Single swaps in a nanobody modelled against HigB

A tryptophan lay on a strand of the mRNA interferase HigB from Desulfovibrionales, in a site it shared with a leucine, a valine, tyrosines and several basic residues. This site was the target of a 117-residue nanobody (VHH). All structures and outcomes described here came from computation, and none was measured.

Target sequence: MAGMNVLSRKTLNCYCEKYAEARGNLLAWYDLVSKKRYANHAELKKDFPSADHIGGTRYVFNIKGNNFRLIVWIRFEVGQMYVKWFGTHAEYDKIKAAEVPYDDPCH

Starting nanobody: QVQLQESGGGLVEAGGSLRLSCLGSGLIRRFLVMGWFRQAPGKEREFVASITSSDSSTNYADSVKGRFTISRDNAKNTVYLQMSSLKPEDTAVYYCAGFGENDELVWGQGTQVTVSS

Predicted complex (target, then binder):
């Protein structure tokens, strides 16, 4: 059973280095979505009740309770997820989530 | 207008190799991710390979790992799929796709790959 294609594990690894306390939770998120195909937002919310649609193809997940936010571009029709941004709740409050460009944490 | 055009498909014997090309009519760097998908008759379109623009990170479907390689040449405005050790089950129409920032998704018209045993 194919899961979502998550772009990219390299991006997630860099966020794990930057936010070491979230590493376990972020990698648990990755493991779940990589092993399960979601057809739409409703199916996604069954596994991630706090996930929200923020506009266009952008979705936000809570990671490690309410401490971190993960912004993901999701194309359900082709099973693609693109990690756009990850940060603390405080950092998230300072950005326009619907408009934030790819963050590029590996710099 | 940005369009994607595949080429390089054809008939090849099992165990053979082909290189598919995907040429953009505009700059392909506008896409955050480019990829290859394929569709065999009576089946759904499936993911084959993808490459990011930011750091050229690649992903592959399990069925093609070790046999297929995706690459990008920005100077030639082209994405490639090098296919080797081809099997009859690789027979499909192969589509190039570009994924842009604002929900942009562009497909090529497809190129037929047929692998005979």
């Amino acid at each position: 059973m194919a899961g979502m294609n998550v772009l990219s594990r390299k991006t997630l690894n860099c966020y794990c280095e930057k936010y070491a306390e979230a590493r376990g939770n972020l990698l648990a998120w990755y493991d779940l979505v990589s092993k399960k195909r979601y057809a739409n937002h409703a199916e996604l919310k069954k596994d991630f009740p706090s996930a929200d649609h923020i506009g266009g193809t952008r979705y936000v997940f809570n990671i490690k309770g309410n401490n971190f936010r993960l912004i993901v571009w999701i194309r359900f029709e082709v099973g693609q997820m693109y990690v756009k941004w990850f940060g603390t709740h405080a950092e998230y409050d300072k950005i326009k989530a619907a408009e934030v460009p790819y963050d590029d944490p590996c710099h | 207008q940005v369009q994607l055009q595949e080429s390089g498909g054809g008939l090849v014997e099992a165990g053979g190799s082909l290189r598919l090309s995907c040429l953009g009519s505009g700059l392909i760097r506008r896409f955050l991710v480019m990829g290859w998908f394929r569709q065999a008759p009576g089946k759904e379109r499936e993911f084959v390979a993808s490459i990011t623009s930011s750091d050229s990170s690649t992903n592959y479907a399990d069925s093609v790992k070790g046999r297929f390689t995706i690459s990008r040449d920005n100077a030639k405005n082209t994405v490639y799929l090098q296919m080797s050790s081809l099997k009859p089950e690789d027979t499909a129409v192969y589509y190039c796709a570009g994924f842009g920032e604002n929900d942009e998704l562009v497909w090529g018209q497809g190129t037929q790959v047929t692998v005979s045993s």

Residues were numbered sequentially along each chain, without an antibody numbering scheme. Each trial made one swap in the parent, meaning the best design up to that point, and was compared with it.

In the starting model, the nanobody's CDR1 rested on target L7 and Y82, while CDR2 reached target N5, V6, L7, K10 and Y102. CDR3 ran across the target's tryptophan, W73, and met G56, T57, R75, V78, Q80 and K84. Framework aromatics covered target N5, V78 and Q80.

In trial 1, L32A in CDR1 ranked higher and became the parent. The alanine lay against target Y82, as the leucine had, while binder F99 traded its contact with target W73 for one with R75. The contacts gave no clear reason for the gain, though a smaller side chain may have fitted more easily beside the tyrosine ring.

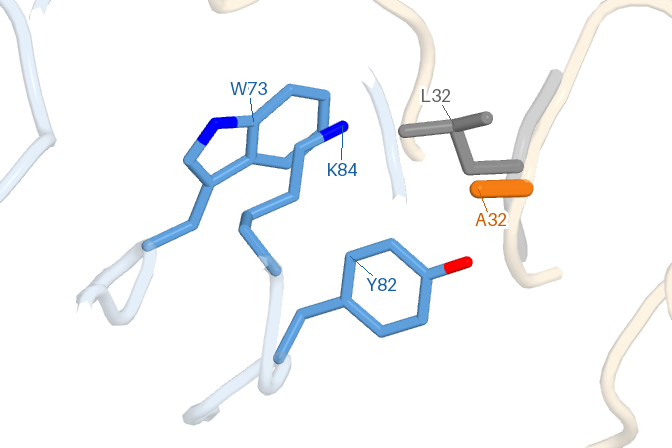
Binder swap L32A near target W73, Y82 and K84, with the old side chain in gray, the new one in orange and target residues in blue. Only one of the repeated predictions is pictured each time, with dashes for its possible hydrogen bonds; only those that persist from model to model count as bonds in the text.

Trial 2, E101I in CDR3, was predicted to be very harmful and was dropped. The glutamate had leaned on target W73 and formed a salt bridge with K84. With isoleucine, the nanobody could not be placed reliably on the target. A branched hydrocarbon cannot pair with lysine, so losing the charge was a likely cause.

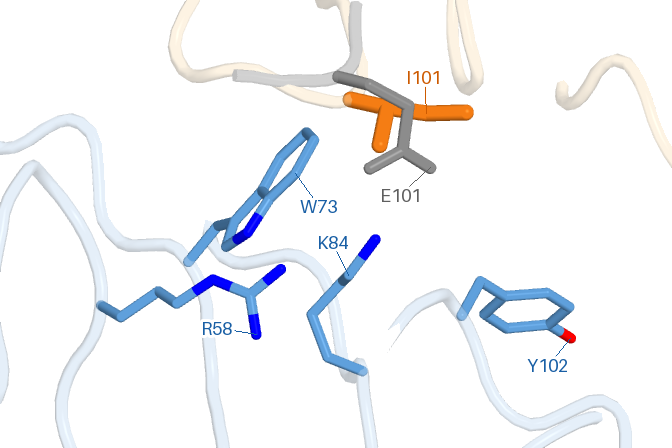
E101I laid onto the parent's pose, with target R58, W73, K84 and Y102.

G100E, also in CDR3, far outperformed the parent in silico in trial 3 and was carried forward. The glycine had only grazed target W73, whereas the glutamate hydrogen-bonded to target R75 through its own backbone. Binder V33 gained contact with target W73, T52 with L7, and S54 hydrogen-bonded to Y82. In exchange, binder F37, F99 and D103 lost links to target Q80, R75 and T57, respectively. Because the new bond at position 100 came from the main chain, the benefit may have reflected a less flexible, better seated loop as much as added charge.

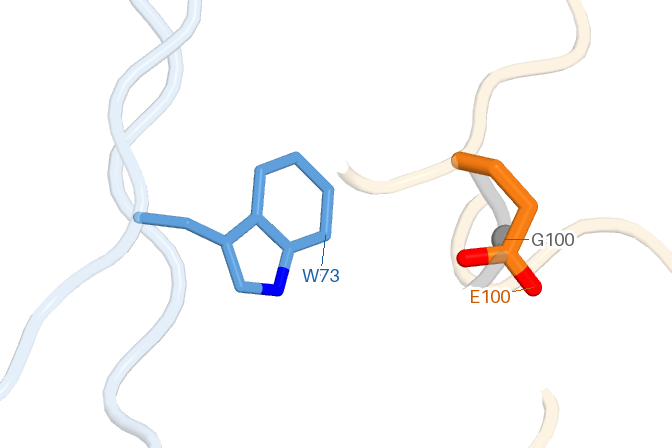
G100E beside target W73.

The calculation strongly disfavored D103S in CDR3, the swap in trial 4, and the parent stood. The aspartate's backbone had hydrogen-bonded to target R75. With serine, the nanobody shifted, and the new residue instead touched target S50 and bonded to its backbone. Binder V33 left target W73, and binder F99 left Q80. An acidic residue may have helped hold the loop near the arginine.

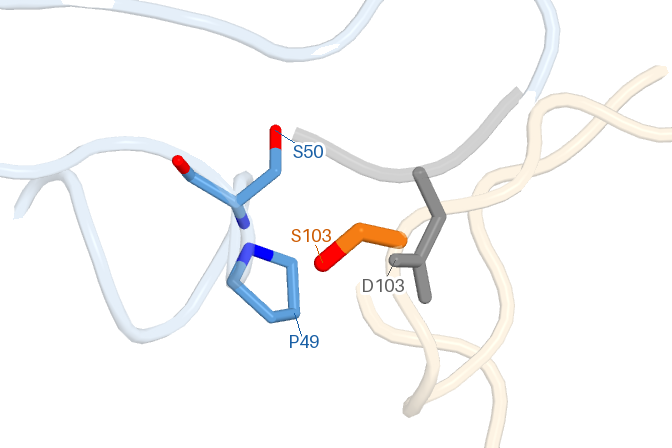
D103S with target P49 and S50, the parent laid onto the new pose.

In trial 5, N59D in CDR2 ranked far lower and was discarded. The asparagine had hydrogen-bonded to target N5 and the backbone of V6, and had packed against N5 and L7. Aspartate kept only the packing on N5. Binder S50 also lost its bond to N5, and binder D55 sat near the like-charged target D104. New contacts with target Q80 and Y82 did not compensate. An amide can both donate and accept hydrogen bonds, while a carboxylate only accepts, which probably mattered here.

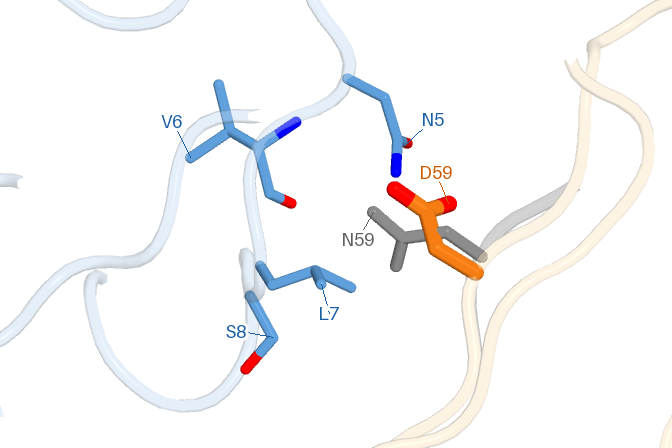
N59D alongside target N5, V6, L7 and S8.

Trial 6 made the same chemical change in CDR3, N102D, and it was predicted to be harmless, with no gain to displace the parent. Both residues hydrogen-bonded to the side chain and backbone of target T57. This position apparently needed only an acceptor, which either residue could supply.

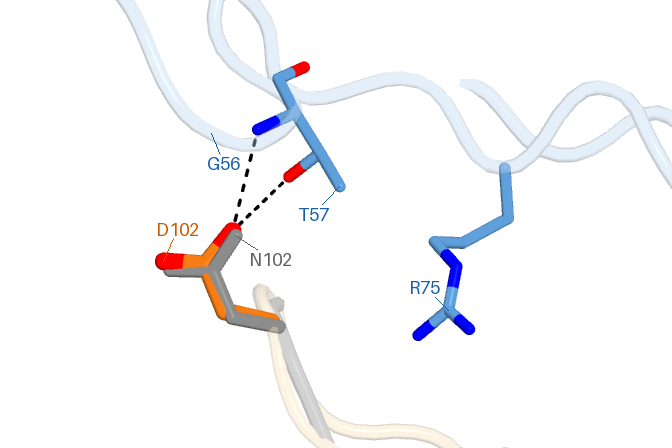
N102D with target G56, T57 and R75.

For L105V in CDR3, trial 7, the predicted effect was strongly negative, so leucine stayed. It had spanned target R75, E77 and V78, but the shorter valine scarcely reached R75. The nanobody moved, and binder V33 left target L7, W73 and Y82 for V78. Binder A32 and F37 found new contacts with target Y82 and E77, yet the leucine's reach seemed necessary to keep the original seating.

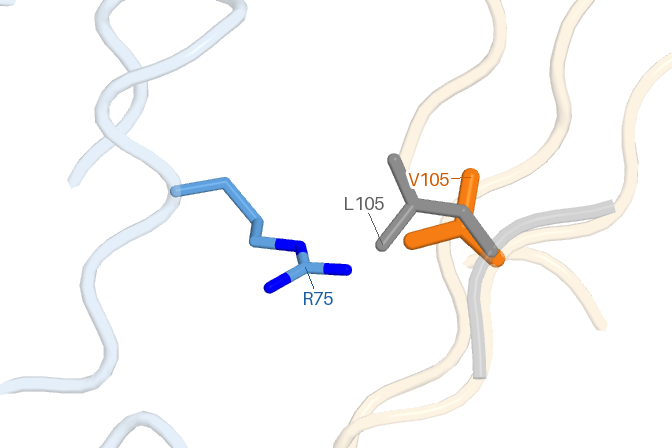
L105V near target R75, the parent laid onto the new pose.

S54A in CDR2 was favored by the calculation in trial 8 and became the new parent. The serine had hydrogen-bonded to target Y82 and rested on Y102, and alanine retained only the latter contact. The hydroxyl's bond may not have repaid the cost of shedding water, leaving a methyl group better suited to these aromatic surroundings.

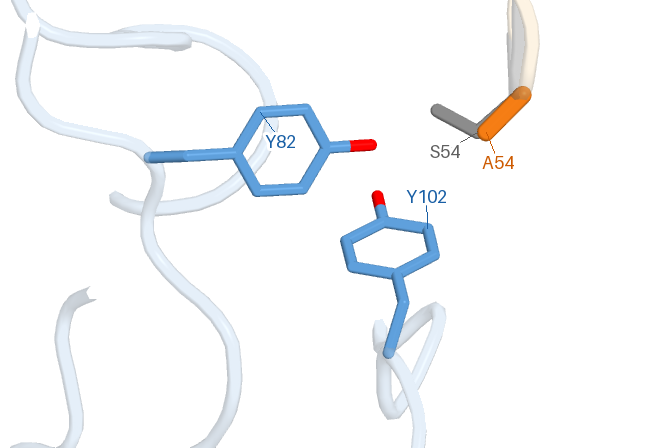
S54A with target Y82 and Y102.

Trial 9 repeated N59D on this parent, where it badly underperformed in silico and was set aside. The hydrogen bonds to target N5 and the V6 backbone vanished, leaving only glancing contact with V6 and L7. Binder D55 again approached target D104. The result reinforced the case for a neutral amide at this strand.

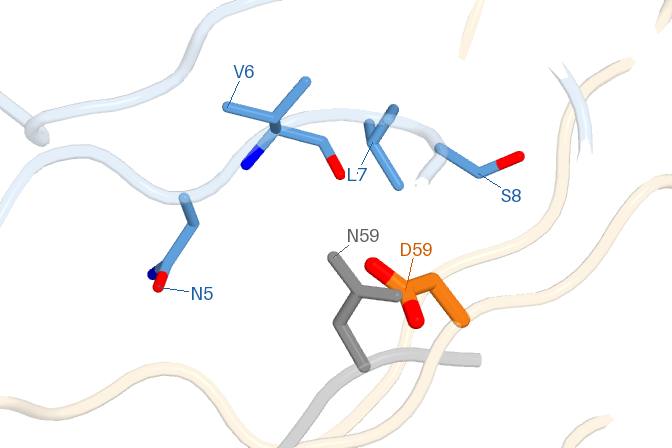
N59D in the S54A background, with target N5, V6, L7 and S8.

In trial 10, F99W in CDR3 ranked far below the parent and was not kept. The phenylalanine had packed against target W73 and Q80, and the tryptophan variant yielded no trustworthy binding pose. The larger indole ring may not have fitted, though there was no reliable structure to confirm it.

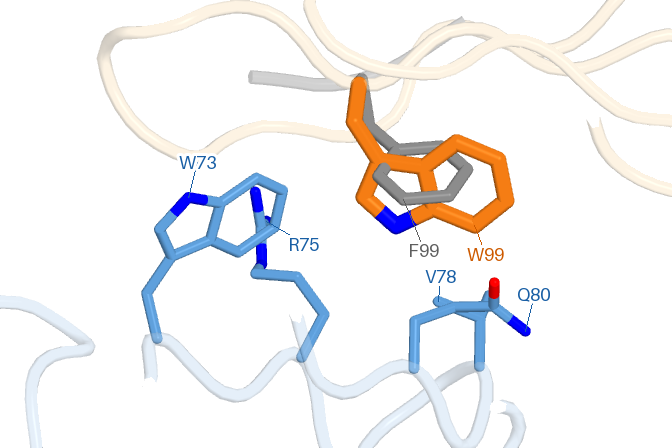
F99W laid onto the parent's pose, with target W73, R75, V78 and Q80.

T52I in CDR2 ranked about level with the parent in trial 11 and was not adopted. Isoleucine preserved the threonine's contact with target L7 and extended to Y82. Either branched side chain seemed to fit, and the extra hydrophobic contact brought no predicted benefit.

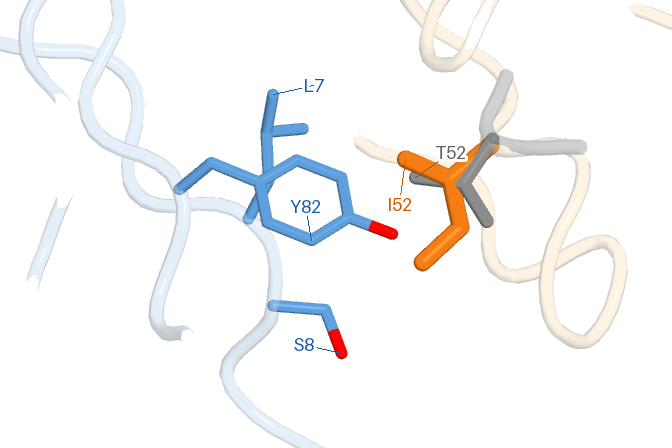
T52I near target L7, S8 and Y82.

Trial 12 returned to L105V, which was strongly disfavored on the current parent too and was dropped. Packing on target R75, E77 and V78 shrank to a faint touch on R75, and the pose changed. Binder V33 moved from target L7 and Y82 to V78, and binder F47 lost N5. Closer engagement of binder A32 with target Y82 did not offset this.

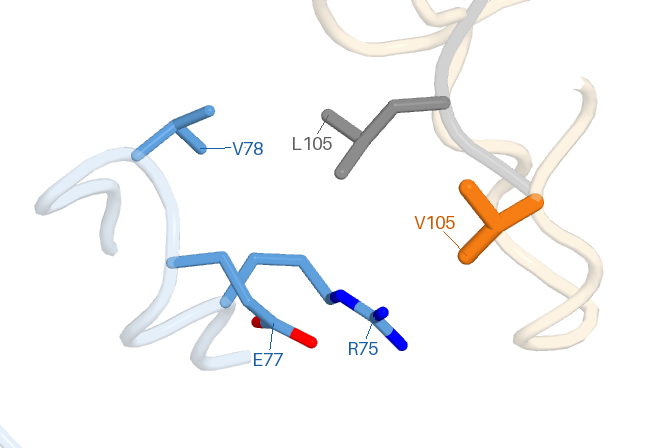
L105V in the S54A background, with target R75, E77 and V78.

The predicted effect of D103E in CDR3, trial 13, was negative, and aspartate was retained. Glutamate preserved the backbone hydrogen bond to target R75, and binder F99 added contact with V78, so the contacts did not explain the decline. Together with the larger loss for serine, the result suggested that both charge and length mattered.

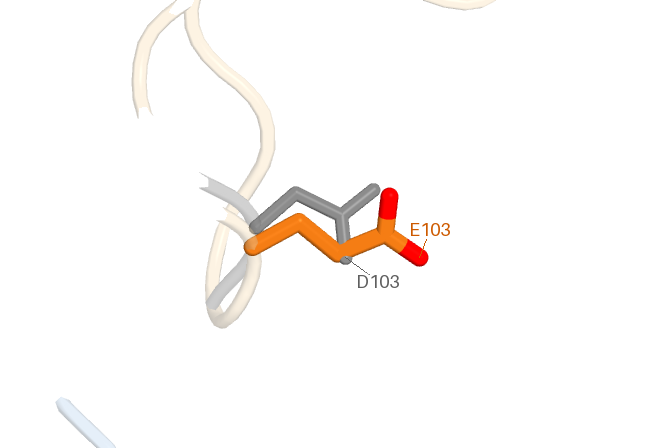
D103E, with no target residue close enough to be drawn.

In trial 14, L105A in CDR3 ranked far lower and left the parent in place. Like valine, alanine lost target E77 and V78 and only brushed R75. The nanobody shifted again, drawing binder V33 off target L7, W73 and Y82 and onto V78, while binder A32 engaged Y82. Both shorter residues thus pointed to leucine as an anchor for the whole pose.

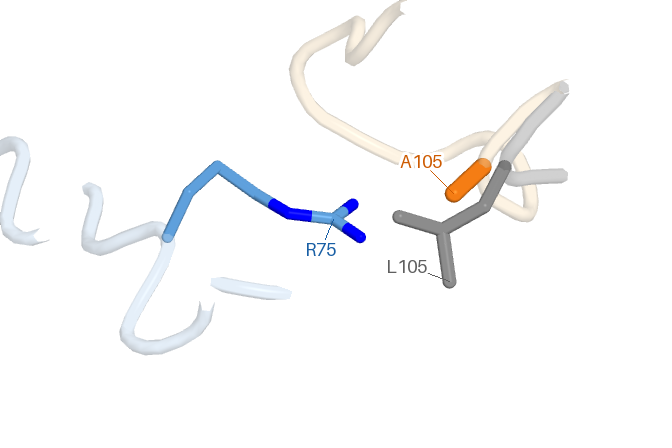
L105A near target R75, the parent laid onto the new pose.

A32R in CDR1 was predicted to be very harmful in trial 15 and was discarded. The alanine, which by then rested on target W73, gave way to a positive charge close to target K84. Binder F99 and E101 gained links to target V78 and W73, but charge repulsion probably outweighed them. Bulk may also have contributed, since leucine had ranked below alanine here.

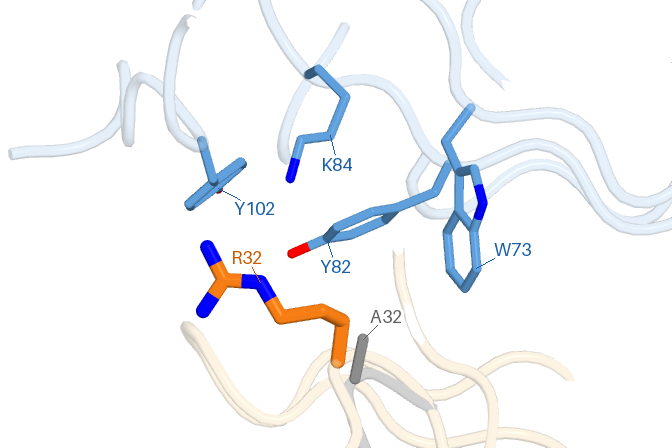
A32R with target W73, Y82, K84 and Y102.

Trial 16, V33I in CDR1, underperformed in silico by a wide margin, and valine stayed. Both residues packed against target L7, W73 and Y82, and binder F99 gained contact with V78. These contacts did not account for the drop, although the extra carbon might have crowded a snug hydrophobic patch.

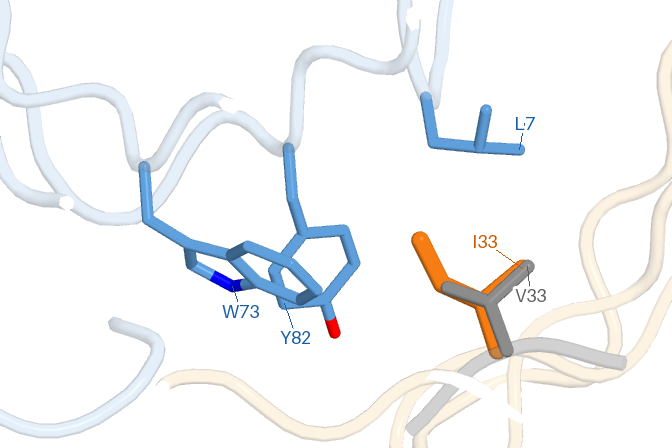
V33I against target L7, W73 and Y82.

The calculation strongly disfavored S50G in CDR2 in trial 17, and the swap was not kept. The serine had hydrogen-bonded to target N5, while glycine merely skimmed L7. In CDR3, binder E100 lost its bond to target R75, and E101 lost T57 and R58. Binder A32 and T52 gained contact with target Y82, and binder D55 neared target D104. The small hydroxyl therefore appeared to support contacts well beyond its own.

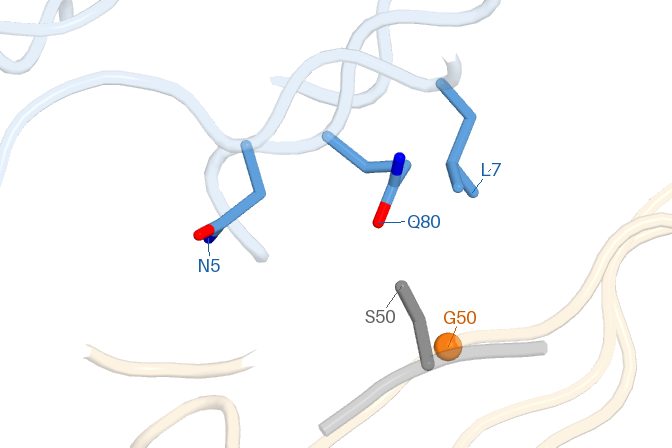
S50G near target N5, L7 and Q80.

The best design overall was L32A+S54A+G100E, which ranked far higher than the starting nanobody and had a confidently predicted interface.

Final nanobody: QVQLQESGGGLVEAGGSLRLSCLGSGLIRRFAVMGWFRQAPGKEREFVASITSADSSTNYADSVKGRFTISRDNAKNTVYLQMSSLKPEDTAVYYCAGFEENDELVWGQGTQVTVSS

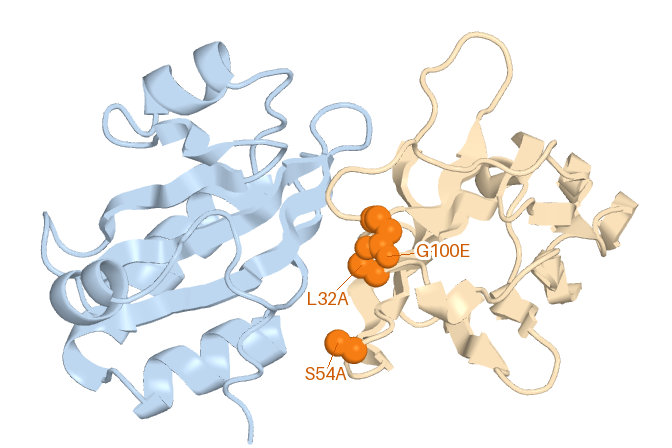
The whole final complex, with the target in pale blue, the binder in pale orange and side chains that differ from the start as orange spheres.

The predictions favored a closely fitted hydrophobic center, with binder V33 on target L7, W73 and Y82, binder F99 on target W73 and Q80, and binder L105 across target R75, E77 and V78. Alanine was preferred at binder positions 32 and 54, against target W73 and Y102. Target N5 and the V6 backbone were best served by neutral hydrogen-bonding partners, binder S50 and N59. In CDR3, the calculation favored acidic residues: E101 paired with target R58 and K84, while E100 and D103 held target R75 through their backbones. Binder position 52 tolerated threonine or isoleucine, and 102 asparagine or aspartate. The predictions argued against enlarging binder residues 33 or 99, shortening 105, replacing the acids at 101 or 103, removing the hydroxyl at 50, placing a carboxylate at 59 or bringing positive charge near target K84.